# A nanobody against an S4 domain protein

The surface our nanobody covers runs from the end of a helix, through a pair of glycines and an exposed phenylalanine, to an acidic turn between strands. It belongs to an RNA-binding S4 domain-containing protein from the Rhizobium/Agrobacterium group.

Here is the target: MTGEPLGEQRQRIDKWLFFARLVKSRALAQALVEGGFVSVNGQVITLPSRMIRCGDRIDLALESGDKRLVMRAPGERRGPYPEASRLYEDVSEPQARLSAFERAQRMVRPLK

And here is the starting nanobody: EVQLVESGGGLVQAGGSLRLSCVASGITFNLNFMAWYRQPPGNERDWVATIARDKLYYADSVKGRFTVSRDNAKNTLYLQMNSLEPEDTATYYCWDLRRLIWGQGTLVTVSS

We number each chain sequentially, without an antibody numbering scheme. Every structure and binding outcome here is predicted, and none is measured.

At the start, the binder's Tyr37, Trp47 and Thr50 hydrogen bond to the backbone of target Gly35. Its Phe33, Ala52 and Leu97 gather around target Phe37, while its Arg53, Lys55 and Arg98 face the acidic turn, target Glu63 and Asp66. Each design alters the template, meaning the best nanobody up to that point, and is compared with it.

## Around target Phe37 and the acidic turn

We begin by changing the binder's arginine 53 to leucine and leucine 100 to valine. What this does to predicted binding is reduce it. In the template, Arg53 in CDR2 forms a salt bridge with target Asp66 and a hydrogen bond to the backbone of target Leu62, while Leu100 in CDR3 only grazes target Ala31. The variant has no reliable placement on the target. A leucine side chain can make neither of the arginine's bonds, but either change could be responsible.

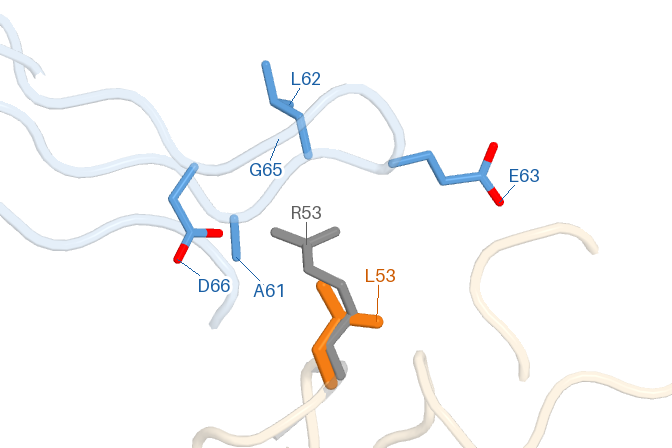
Arginine 53 to leucine, laid onto the earlier pose near target Leu62 and Asp66, with the old side chain gray, the new one orange and target residues blue. Here and below, any dashes link polar atoms that lie close in one sampled model; some don't hold up in repeat predictions, and the text doesn't count them.

Now take leucine 97 to glycine. The modelled interface is plausibly less stable. Leu97, in CDR3, rests against target Ala31, Leu32 and Phe37, a nonpolar patch. Glycine leaves no side chain to cover that patch and makes the loop more flexible, and either effect could explain why the complex becomes uncertain.

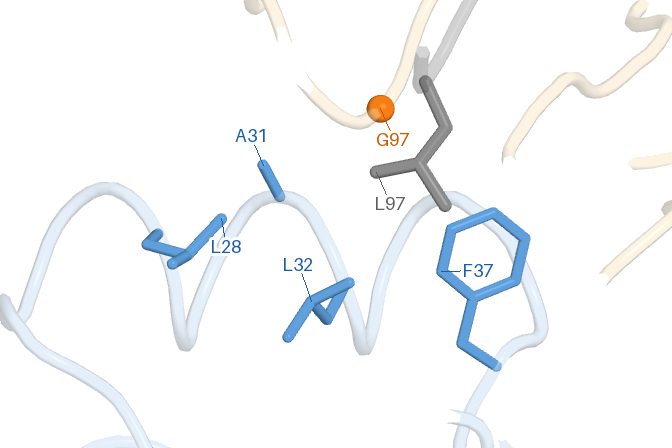
Leucine 97 to glycine, beside target Ala31, Leu32 and Phe37.

Next door, we change arginine 98 to tryptophan, and predicted binding goes down. Arg98 lies along target Glu63 and forms a salt bridge with it. Tryptophan offers a broad surface but no positive charge. No clear binding arrangement emerges, which suggests that bulk cannot replace the charge pairing.

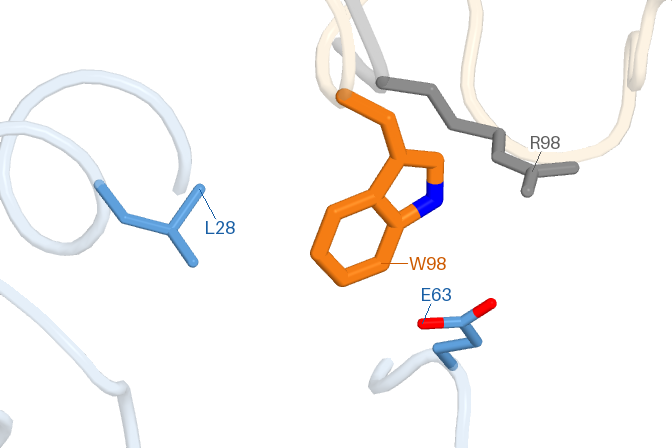
Arginine 98 to tryptophan, with target Leu28 and Glu63.

What does leucine 97 to lysine do? It reduces predicted binding, and leaves the nanobody's position in doubt. Lysine has a hydrocarbon stem, but its charged tip would find no acidic partner among target Ala31, Leu32 and Phe37. Taking that charge out of water is probably costly.

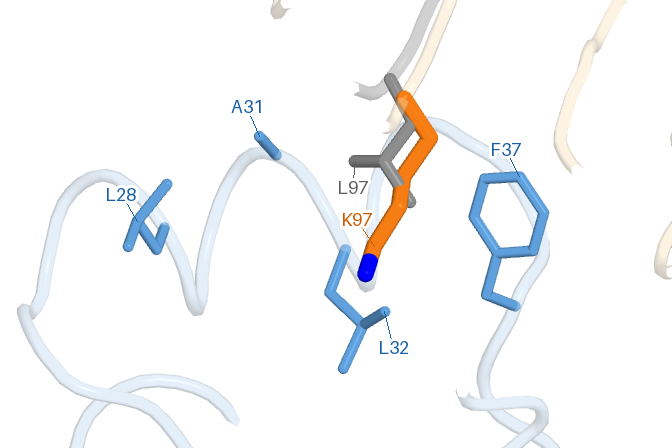
Leucine 97 to lysine, facing target Leu28, Ala31, Leu32 and Phe37.

With isoleucine 51 to serine, in CDR2, the modelled interface is plausibly as stable as before. Both side chains make only glancing contact with target Phe37, so this position seems to contribute little directly. The binder's Arg53 picks up a hydrogen bond to the backbone of target Glu63, without a clear overall benefit. We keep the template.

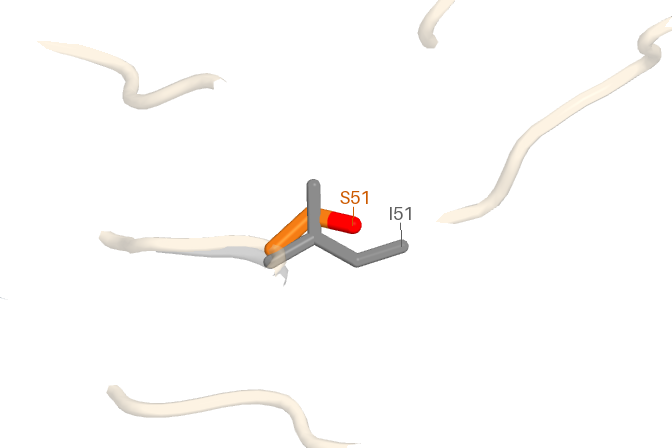
Isoleucine 51 to serine, with the old binder laid onto the new pose and no target residue near enough to draw.

Consider arginine 53 to serine together with lysine 55 to tyrosine. Predicted binding drops. Both original residues form salt bridges with target Asp66, and Arg53 also reaches the backbone of target Leu62. The replacements are neutral, and the variant cannot be placed with confidence. Leaving Asp66 without a positive partner is a reasonable explanation, though we cannot divide the effect between the changes.

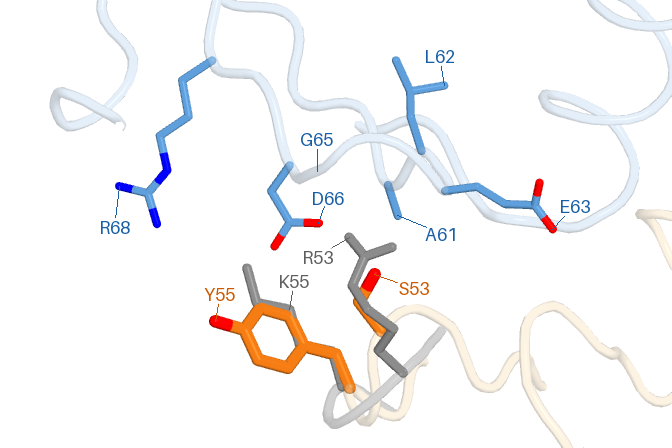
Arginine 53 to serine and lysine 55 to tyrosine, laid onto the earlier pose around target Leu62, Glu63 and Asp66.

Back in CDR3, we pair leucine 97 to methionine with arginine 98 to tyrosine. The effect on predicted binding is to weaken it, and the docking is unresolved. Methionine keeps a nonpolar side chain for target Ala31, Leu32 and Phe37, whereas tyrosine gives up the charge facing target Glu63. That echoes the tryptophan design, and it leaves open whether methionine alone would be tolerated.

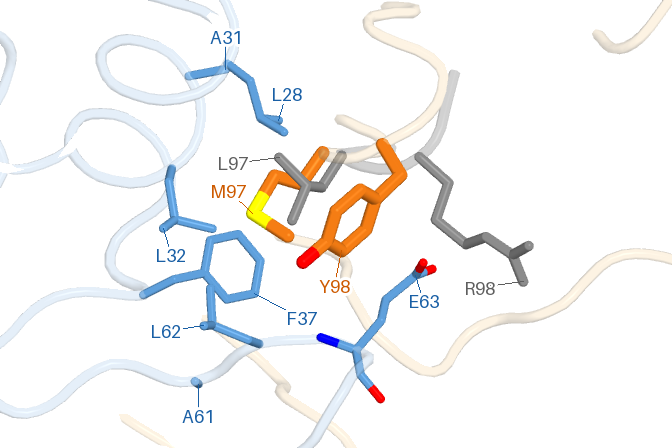
Leucine 97 to methionine and arginine 98 to tyrosine, laid onto the earlier pose by target Leu32, Phe37 and Glu63.

In CDR1, phenylalanine 33 to threonine gives a computed interface that is plausibly less stable. The binder's aromatic ring spans target Phe37, Leu62 and Glu63, linking the nonpolar center to the acidic turn. Threonine is shorter and more polar, so it probably cannot fill that space, and no dependable complex appears.

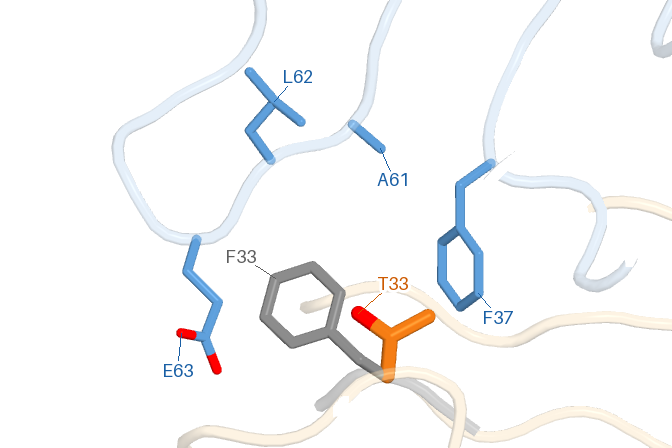
Phenylalanine 33 to threonine, laid onto the earlier pose next to target Phe37, Leu62 and Glu63.

Then comes alanine 52 to lysine, with arginine 98 to histidine. Here predicted binding falls. The small methyl group of Ala52, in CDR2, sits against target Phe37, where a long, charged lysine may not fit. Histidine is mostly neutral and a poor substitute in the salt bridge to target Glu63. Either could account for the nanobody finding no convincing position.

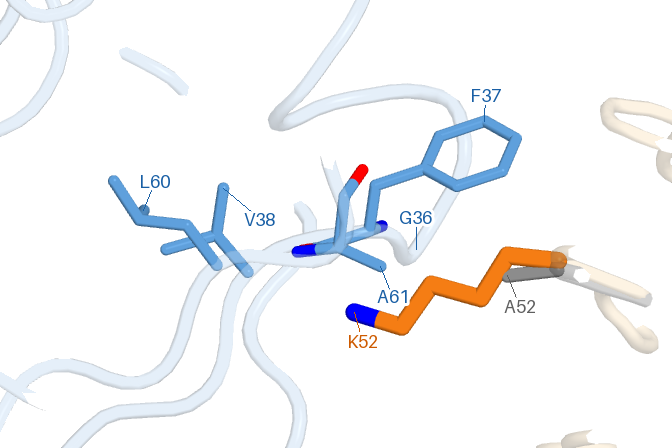
Alanine 52 to lysine, laid onto the earlier pose near target Gly36, Phe37 and Ala61.

## The helix and the rim of the interface

We turn to leucine 100 to methionine. What it does to predicted binding is improve it. Where leucine only brushes Ala31 on the target's helix, methionine settles against it. Its longer, unbranched side chain plausibly reaches that surface more easily. The binder's Tyr37 loses its hydrogen bond to the backbone of target Gly35, but the design comes out ahead and becomes the template.

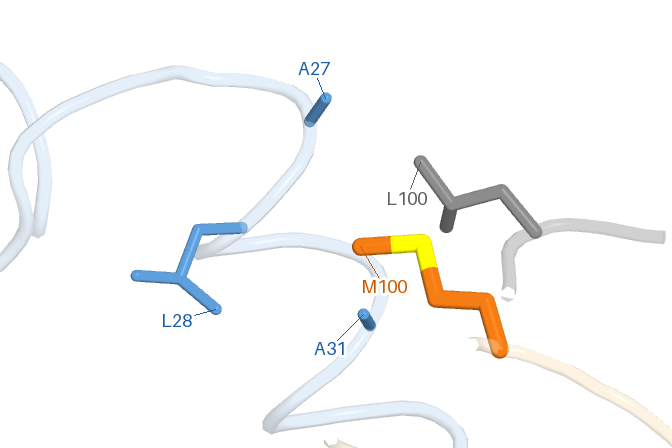
Leucine 100 to methionine, alongside target Ala27, Leu28 and Ala31.

On that template we change threonine 28 to asparagine in CDR1 and arginine 99 to asparagine in CDR3. The modelled interface is plausibly more stable. Neither position makes lasting contact with the target, before or after, so the differences lie elsewhere. The binder's Asn30 gains a hydrogen bond to target Glu63, its Tyr37 recovers the bond to target Gly35, and its Thr50 slips out of contact with target Gly36. The loops may be settling differently, but we cannot credit either change alone. Both are carried forward.

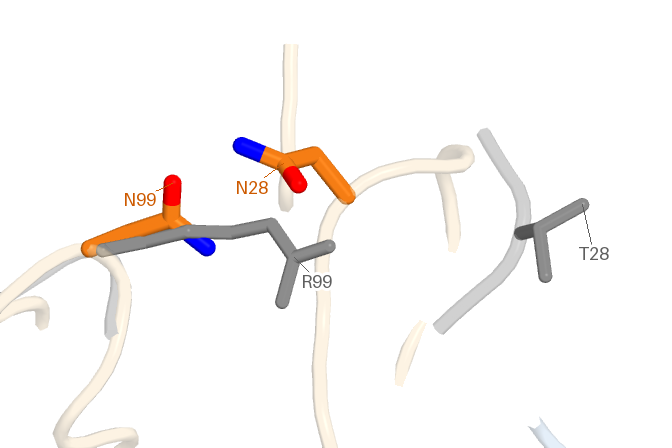
Threonine 28 to asparagine and arginine 99 to asparagine, with the old binder laid onto the new pose and no target residue within drawing range.

## The polar contacts of CDR2 and CDR3

Now we combine aspartate 54 to glutamate with tyrosine 57 to arginine, and predicted binding stays about where it is. Arg57 keeps the tyrosine's contact with target Val44 and adds hydrogen bonds to the backbone of target Gly36 and Phe37. Meanwhile Glu54, unlike the shorter aspartate, brings its negative charge close to target Asp66. A gain and a repulsion might be cancelling, or both might be small. The template stays.

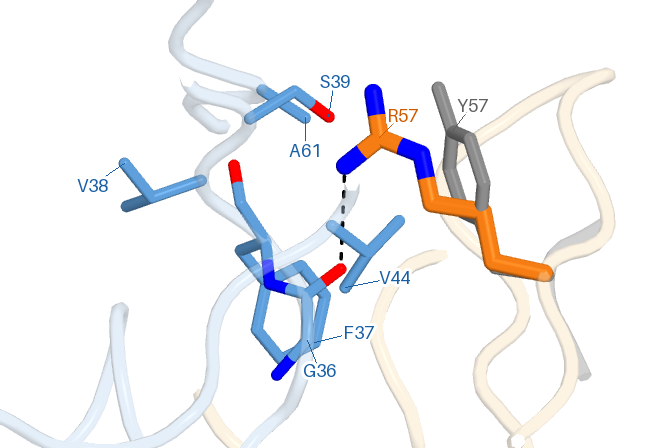
Tyrosine 57 to arginine, near target Gly36, Phe37 and Val44.

We try arginine 98 to proline. Predicted binding is reduced sharply, and the complex has no trustworthy arrangement. Like the other replacements here, proline cannot maintain the salt bridge to target Glu63. It also constrains the backbone and may distort CDR3, which could explain the size of the loss.

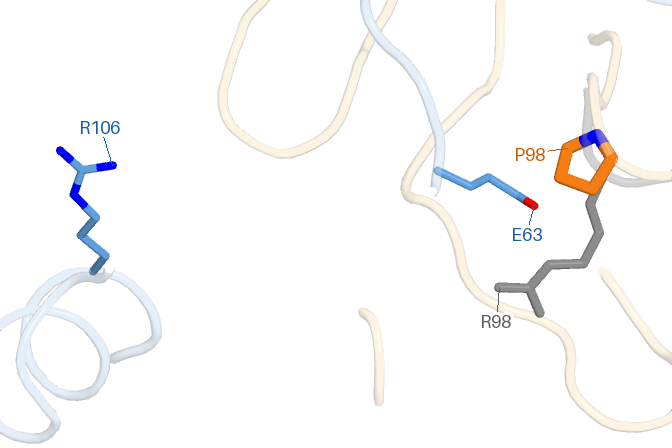
Arginine 98 to proline, with target Glu63 and Arg106.

What about tyrosine 57 to arginine by itself? The modelled interface is plausibly as stable as the template's. Again the arginine touches target Val44 and bonds to the backbone of target Gly36 and Phe37. So Glu54 does not appear to be masking a real gain. These hydrogen bonds may simply replace ones made with water, and we keep the tyrosine.

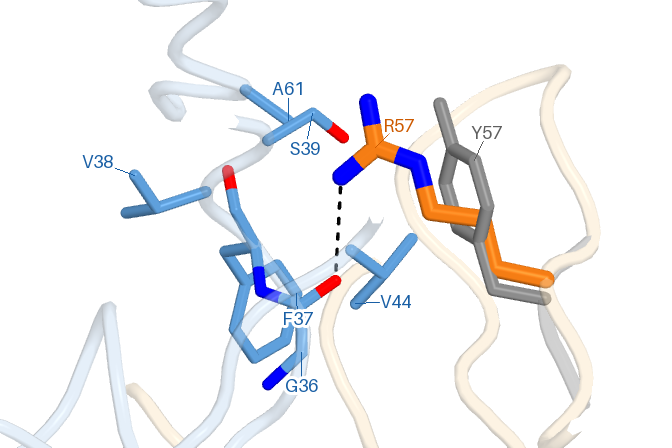
Tyrosine 57 to arginine alone, beside target Gly36, Phe37 and Val44.

With threonine 50 to valine, predicted binding goes down a long way. Thr50 hydrogen bonds to the backbone of target Gly35 and leans against target Phe37. Valine has almost the same shape, with a methyl in place of the hydroxyl, yet the nanobody no longer docks convincingly. The likely lesson is that this sheltered stretch of backbone needs its polar partner.

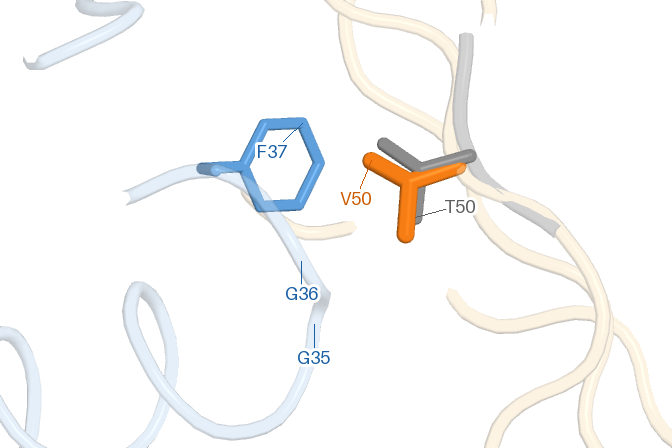
Threonine 50 to valine, laid onto the earlier pose at target Gly35, Gly36 and Phe37.

## The CDR1 side

Take the binder's asparagine 32 to tryptophan. The effect on predicted binding is a large reduction. Neither residue holds a persistent contact with the target, although the binder's nearby Asn30 loses its hydrogen bond to target Glu63. The bulky ring may disturb CDR1, but the contacts do not explain so large a drop.

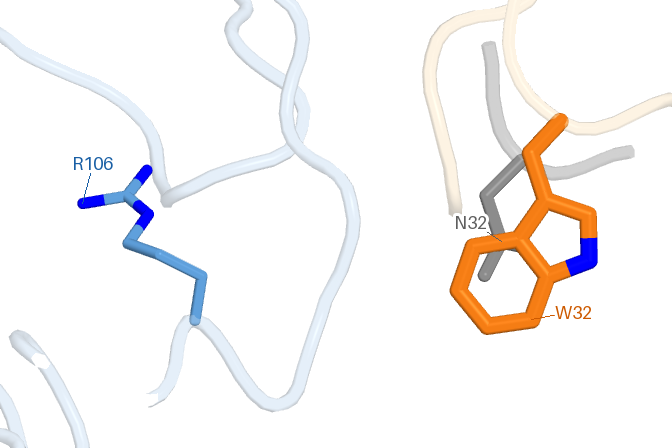
Asparagine 32 to tryptophan, with target Arg106.

With the binder's alanine 35 to valine, the computed interface is plausibly more stable. Alanine scarcely reaches target Gly35, while valine fits against both Gly35 and Phe37. Because glycine has no side chain, it probably leaves a hollow that the extra methyl groups fill. The binder's Lys55 loses its salt bridge to target Asp66, and its Met100 loses contact with target Ala31, yet the balance is favorable and we keep the valine.

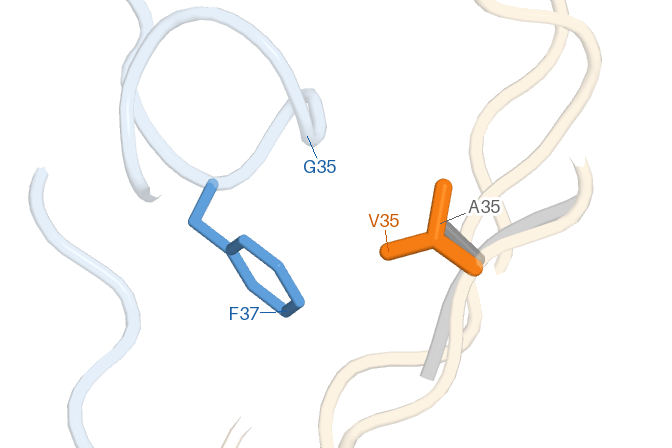
Alanine 35 to valine, against target Gly35 and Phe37.

## What this surface asks of a binder

That design is the best overall, with a confidently modelled interface and predicted binding far better than at the start. It carries Asn28, Val35, Asn99 and Met100.

Its sequence is: EVQLVESGGGLVQAGGSLRLSCVASGINFNLNFMVWYRQPPGNERDWVATIARDKLYYADSVKGRFTVSRDNAKNTLYLQMNSLEPEDTATYYCWDLRNMIWGQGTLVTVSS

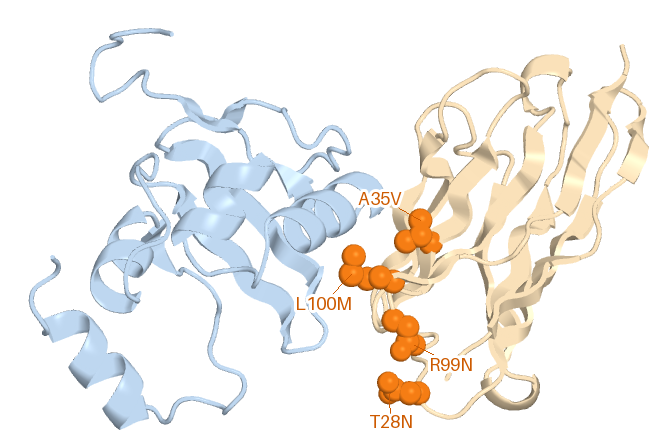
The whole final complex, with the target pale blue, the binder pale orange and the side chains that differ from the start as orange spheres.

The predictions favor a close nonpolar fit around target Phe37, from the binder's aromatic Phe33, its Leu97 and its modestly enlarged Val35. Its Ala52 also contacts that ring, and its Trp95 covers target Ala31. For the backbone at target Gly35, they favor hydrogen bond donors, especially the hydroxyl of binder Thr50. The binder's Tyr37 and Trp47 bond there too, though neither is varied in these designs.

At the acidic turn, they favor binder Arg98 opposite target Glu63, with Asn30 alongside. Binder Arg53 opposite target Asp66 also looks worth keeping, although it is only replaced in paired changes, while the salt bridge from Lys55 appears dispensable. Binder position 51 accepts serine, and position 57 accepts tyrosine or arginine.

What the predictions disfavor in the binder is shrinking Phe33, putting glycine or lysine at 97, removing the charge at 98 or the hydroxyl at 50, and placing tryptophan at 32.